Biochemist: The target is the sulfur carrier protein ThiS from Veillonella: MVRLLVNGNSVEIAEPISLAHWLESKGYGIKTVAVELDGTIVGPEAYEAIILSDGMQIEVVSFVGGG

The starting nanobody, numbered sequentially along its chain, is: QVQLQESGGGLVQPGSSLRLSCAASGFNIEDYNMHWVRQAPGKGPEWVSIIEAEDGATNYATSVKGRFSISRDNPSKTLYLQMNSLRPEDSAVYYCAREVNTLNEYAPPRQGKRYRGQGTQVTVSS

Folding the sequences together gives this model.
């Protein structure tokens, strides 16, 4: 059981998964988001290597908007 | 060593403009995506803007689009944020941040904040 703080809200996931898989599971386009993990801005090259673990704080913002 | 130092904050009235600067050392800013992030007291961090490596494409949070402009001067290794039409809700500590591209650069726990500066305070009086 992994407990996260996502955009200020408590979220639980059953097991550790990569940041890349988590973003995909939530429907985020990885080329259209900014992700801050525990106070550090992380780029898409690191998403697959970072495994979400208990107590991490995630801020994610999508750039998707109307033309 | 990678270092970032923000400056240019201050106390201003609504409708005012400010230009923030971020002096980078230890790397060339055009080689990395660079960001501005802000944090108001009692709130979580809020992403503000990106300027992408190489081609310099920009994007902004919806709350600041049309009012803020990110830019850089590569020879002086300086990142800027031009903030126009400032509002009380823009009050925050502003940080510039270099994007982390590998696991080795990402360092939880809190010591992983090394890829941003100490911040500069912007206060817009109501």

All structures and binding outcomes here are predicted rather than measured.

What does P109S, in the binder's CDR3, do in the first round?

Structural biologist: It is predicted to be beneficial and becomes the running best. Proline has no consistent contact with the target, whereas serine hydrogen-bonds to target T40, a plausible source of the gain. Binder I50 also picks up target F63, and binder R110 meets target D38.

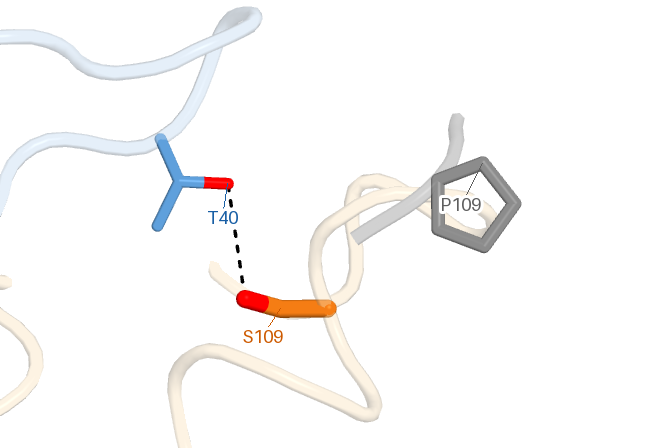
P109S beside target T40, with the old side chain gray, the new one orange and target residues blue. Here and below, any dashes link polar atoms that lie close in one sampled model; some don't hold up in repeat predictions, and the text doesn't count them.

Biochemist: What about Y106N with S109Y, both in CDR3?

Structural biologist: Predicted binding is greatly reduced, so both are dropped. Binder Y106 lies across target L37, T40, V42 and I50, a mostly hydrophobic patch, and S109 bonds to T40. The variant cannot be placed reliably, so I can only infer that asparagine covers the patch poorly or that tyrosine crowds position 109.

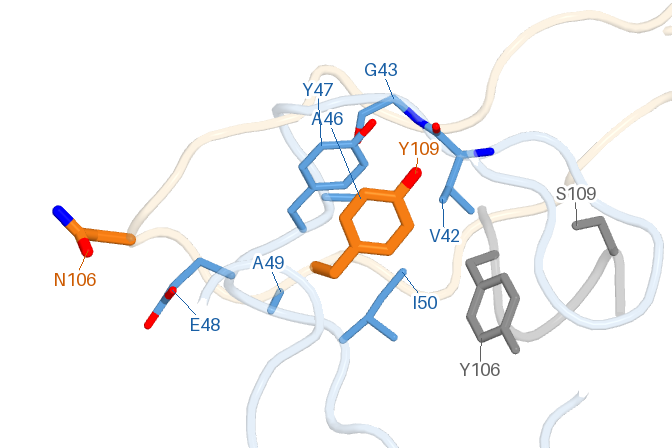
Y106N and S109Y overlaid on the earlier pose, near target V42, G43 and A46 through I50.

Biochemist: And A97I with V100Y, in the same loop?

Structural biologist: That is a large predicted loss, and neither is kept. Binder A97 grazes target I41, while V100 rests against T40 and V42 and makes backbone hydrogen bonds with I41 and G43. No dependable complex emerges with the larger residues, perhaps because one or both lack room.

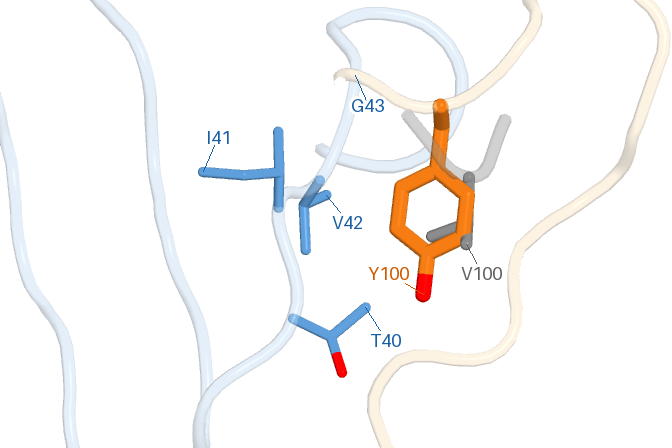
V100Y with target T40, I41, V42 and G43.

Biochemist: How does N59H in CDR2 fare with P108D in CDR3?

Structural biologist: Predicted binding is improved, and both join the running best. Histidine sits against target F63, as asparagine does, and neither residue at 108 has a steady partner. Elsewhere, binder L103 and S109 gain packing against target A49 and T40 respectively, while binder R110 leaves D38. The loop may settle differently, but neither change can be credited alone.

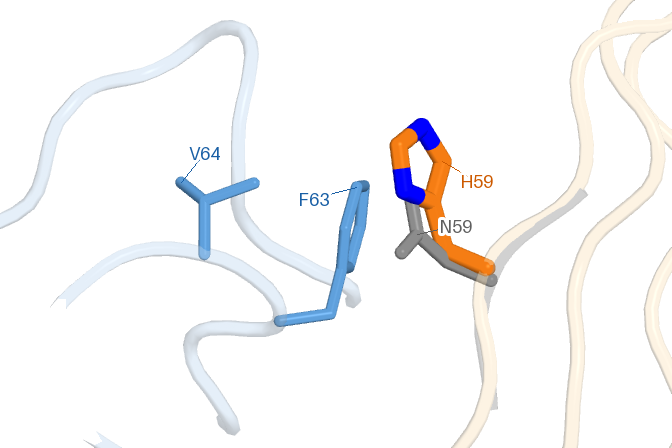
N59H with target F63 and V64.

Biochemist: What happens with N101F alone, in CDR3?

Structural biologist: It is predicted to diminish binding, so asparagine stays. Both residues contact target E45. The variant adds a backbone hydrogen bond to target A46, plus a hydrogen bond from binder Y106 to target D38, so the contacts do not explain the loss.

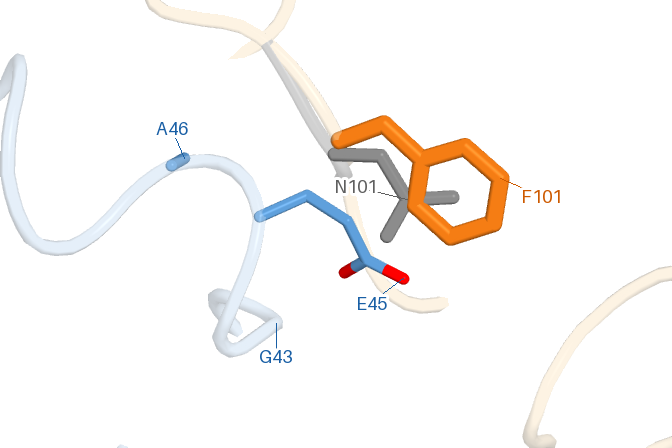
N101F with target G43, E45 and A46.

Biochemist: What about I50L in CDR2 with R110Y in CDR3?

Structural biologist: The pair is predicted to boost binding and is carried forward. Leucine takes over isoleucine's contact with target F63, neither residue at 110 engages the target consistently, and binder A97 eases away from target I41. Leucine's shape may suit the aromatic ring better, though the contacts show no clear cause and the two changes are not separated.

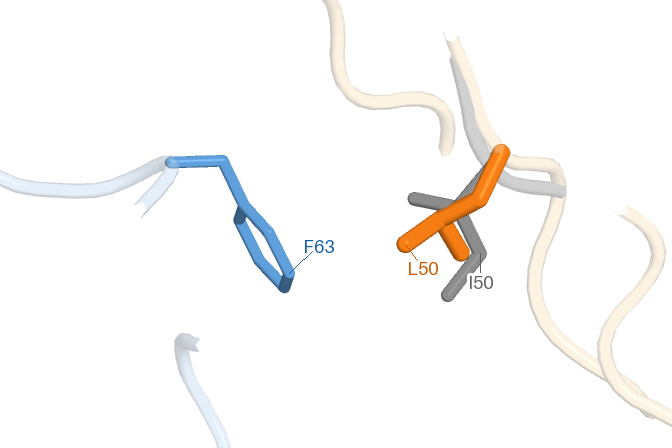
Binder I50L with target F63.

Biochemist: And H59N in CDR2 with Q111E in CDR3?

Structural biologist: That variant is inferior by the score, and the running best stands. Binder position 59 still meets target F63, and 111 still skims D38, G39 and T40. Glutamate might be repelled by D38, or histidine might cover F63 better, but the contacts cannot decide it.

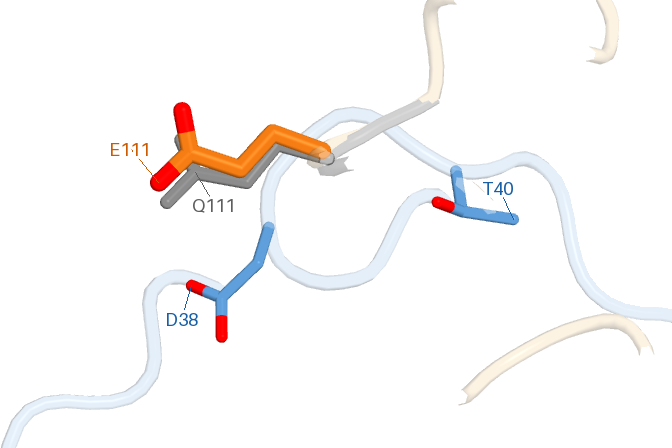
Q111E with target D38 and T40.

Biochemist: What do A97L and R98F do at the base of CDR3?

Structural biologist: They are predicted to be strongly deleterious and are discarded. Both original residues only brush target I41, and the variant has no trustworthy placement. Both rounds that enlarge A97 fare badly, which suggests limited space there, although each includes another change.

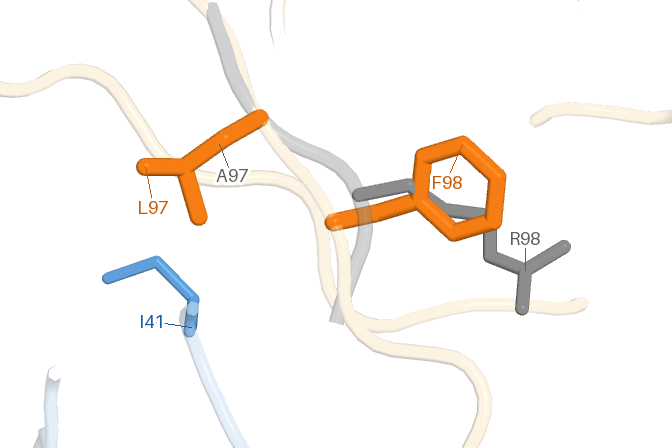
A97L and R98F overlaid on the earlier pose, with target I41.

Biochemist: How about E99W with Q111R, both in CDR3?

Structural biologist: Predicted binding is sharply reduced, so neither stays. Binder E99 lies along target I41, V42 and G43, despite the like charge of nearby E45, while Q111 is peripheral. The new contacts are too uncertain to read. Tryptophan removes the repulsion but may be too bulky, and arginine could contribute too.

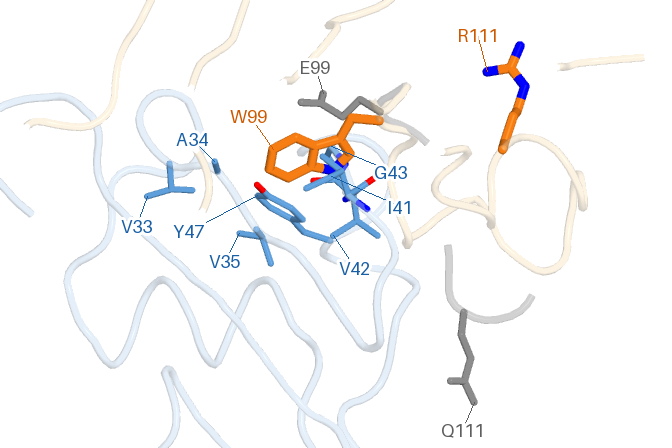
E99W and Q111R overlaid on the earlier pose, with target residues including I41, V42 and G43.

Biochemist: And L103G with Y106R, in that loop as well?

Structural biologist: A large predicted loss follows, leaving the running best in place. Binder L103 covers target A49 and I50, adjoining the patch under Y106. The variant finds no convincing position. Glycine removes a nonpolar side chain and arginine brings charge to a greasy surface, so either could be responsible.

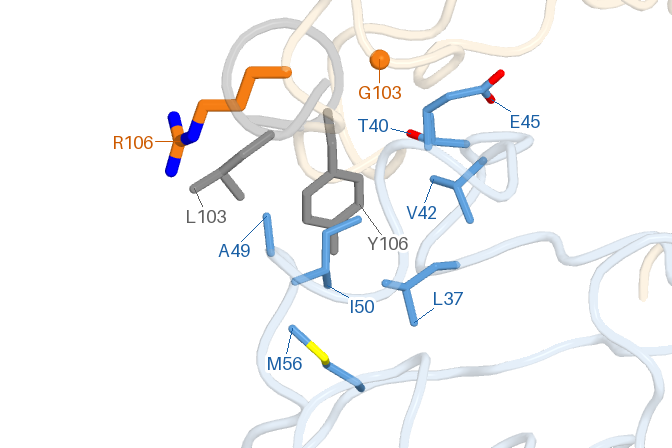
L103G and Y106R overlaid on the earlier pose, with target residues including L37, V42, A49 and I50.

Biochemist: What comes of Q111L with G112T, further along CDR3?

Structural biologist: They are predicted to diminish binding severely and are set aside. Binder Q111 makes only glancing contact, but the G112 backbone hydrogen-bonds to target T40. Glycine allows backbone angles that threonine disfavors, which may matter here, though there is no reliable model of this complex to check.

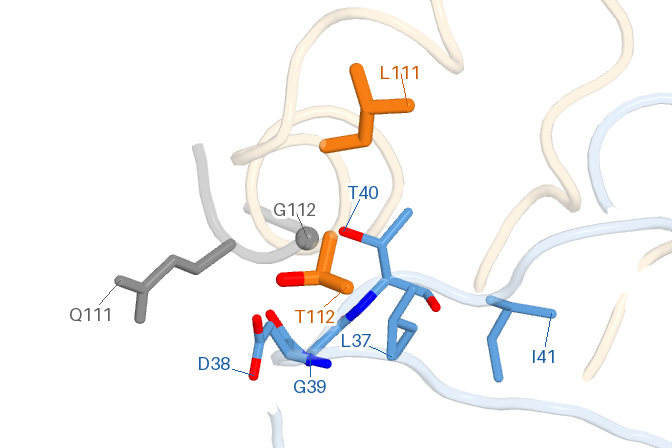
Q111L and G112T overlaid on the earlier pose, with target L37 through I41.

Biochemist: What about H35E in CDR1 with N101H in CDR3?

Structural biologist: The pair is far inferior by the score and is not kept. Binder position 35 still touches target I41, and 101 still touches E45. In the framework, however, binder P45 loses target E36 and E59, and W47 loses A34. Placing a charge against hydrophobic I41 may shift the binder, but N101H could share the blame.

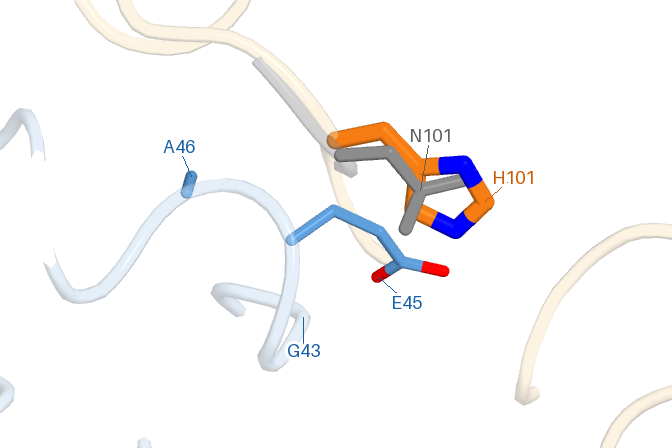
N101H with target G43, E45 and A46.

Biochemist: How do the CDR3 changes N101L and S109T compare with the running best?

Structural biologist: Predicted binding is reduced, so both are dropped. Leucine stays against target E45, and threonine touches T40 without serine's hydrogen bond. Binder A97 gains target I41, but E99 loses I41 and V42, and L103 loses target I50. That suggests the loop sits less snugly.

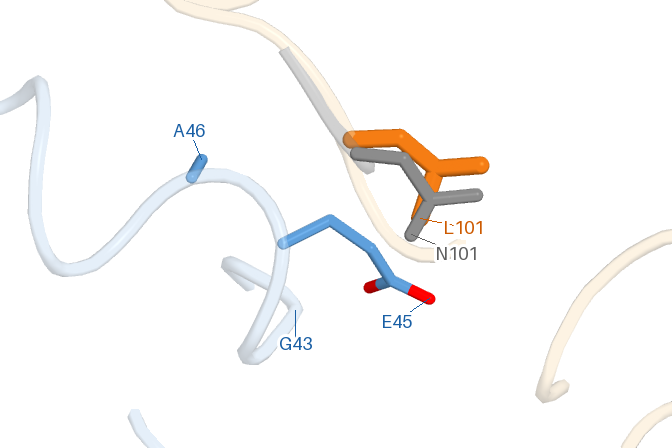
N101L with target G43, E45 and A46.

Biochemist: And V100A by itself, in CDR3?

Structural biologist: It is predicted to be about neutral, and the running best keeps valine. Alanine gives up the packing against target T40 and V42, and binder E99 loses I41, yet the backbone hydrogen bonds to I41 and G43 persist. The backbone therefore seems to matter more here than valine's side chain.

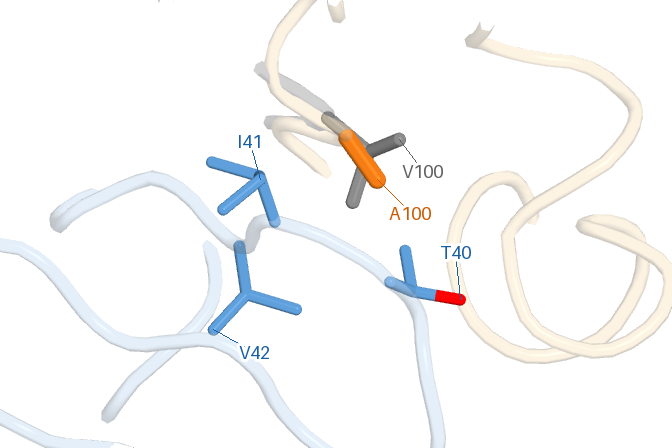
V100A with target T40, I41 and V42.

Biochemist: What does H35Y in CDR1 do with Y106G in CDR3?

Structural biologist: The predicted loss is large, and neither is retained. Binder H35 ordinarily leans on target I41 and Y106 covers the hydrophobic patch, but this variant's placement is unresolved. Removing the ring at 106 plausibly leaves that patch bare, while tyrosine at 35 may crowd I41.

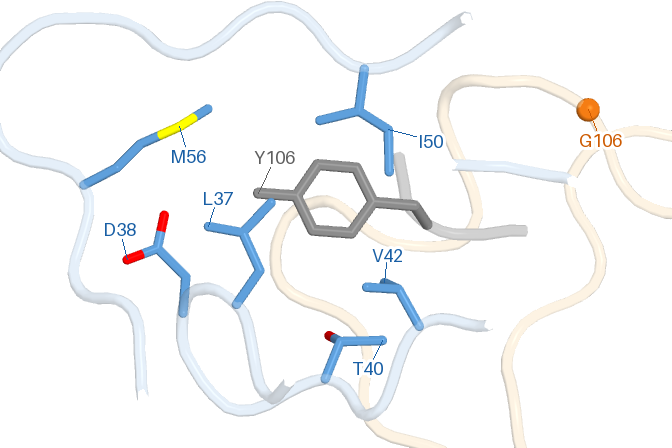
Y106G overlaid on the earlier pose, with target residues including L37, T40, V42 and I50.

Biochemist: What about S109N with Q111Y, both in CDR3?

Structural biologist: They are predicted to be deleterious and are not carried forward. Asparagine keeps a hydrogen bond to target T40 but loses serine's packing there. Tyrosine lacks glutamine's light contact with target D38, G39 and T40, and binder G112 loses its backbone bond to T40. The larger residues may displace this stretch of loop.

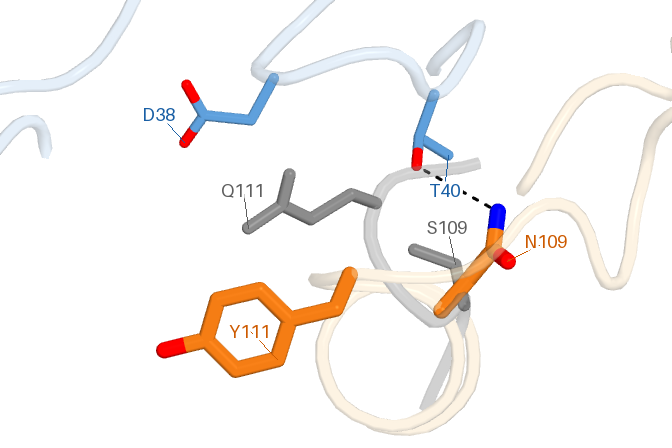
S109N and Q111Y with target D38 and T40.

Biochemist: Which design ranks highest overall?

Structural biologist: The one from the sixth round, carrying I50L, N59H, P108D, P109S and R110Y. Its predicted binding is greatly improved over the start, and its interface is modelled with confidence.

Its sequence is: QVQLQESGGGLVQPGSSLRLSCAASGFNIEDYNMHWVRQAPGKGPEWVSLIEAEDGATHYATSVKGRFSISRDNPSKTLYLQMNSLRPEDSAVYYCAREVNTLNEYADSYQGKRYRGQGTQVTVSS

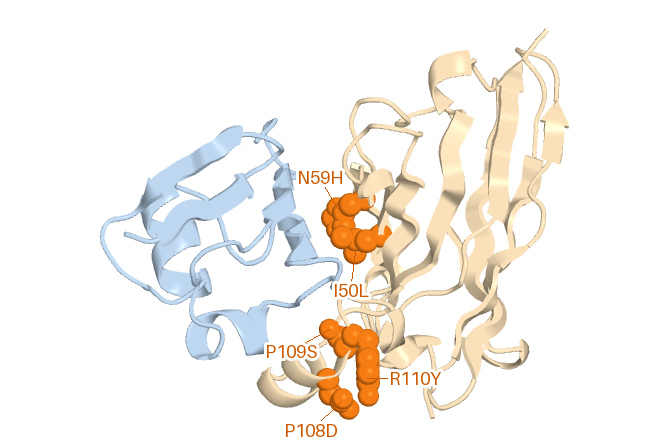
The whole final complex, with the target pale blue, the binder pale orange and side chains that differ from the start as orange spheres.

Biochemist: So what does this target want from a binder?

Structural biologist: The predictions favor hydrophobic cover around a few well-placed hydrogen bonds. In CDR3, that means an aromatic Y106 and an aliphatic L103 over target L37, V42, A49 and I50. The backbone of binder position 100 pairs with target I41 and G43, with either valine or alanine serving. Target T40 is held by the backbone of binder G112 and by a small, polar S109, the only change whose predicted gain is isolated.

Outside that loop, binder H35 and V37 meet target I41, P45 meets E36 and E59, and W47 spans A34, V61 and F63. Binder L50 and H59 add a nonpolar chain and a ring against F63, although each arrives with a partner change.

The predictions argue for keeping asparagine at binder position 101, and against bulk at 97, 99, 100 or 109, glutamate or tyrosine at 35, replacing G112, or stripping the nonpolar surface from 103 and 106. Most of those cautions rest on paired changes, so they are firmer for the combinations than for any single residue.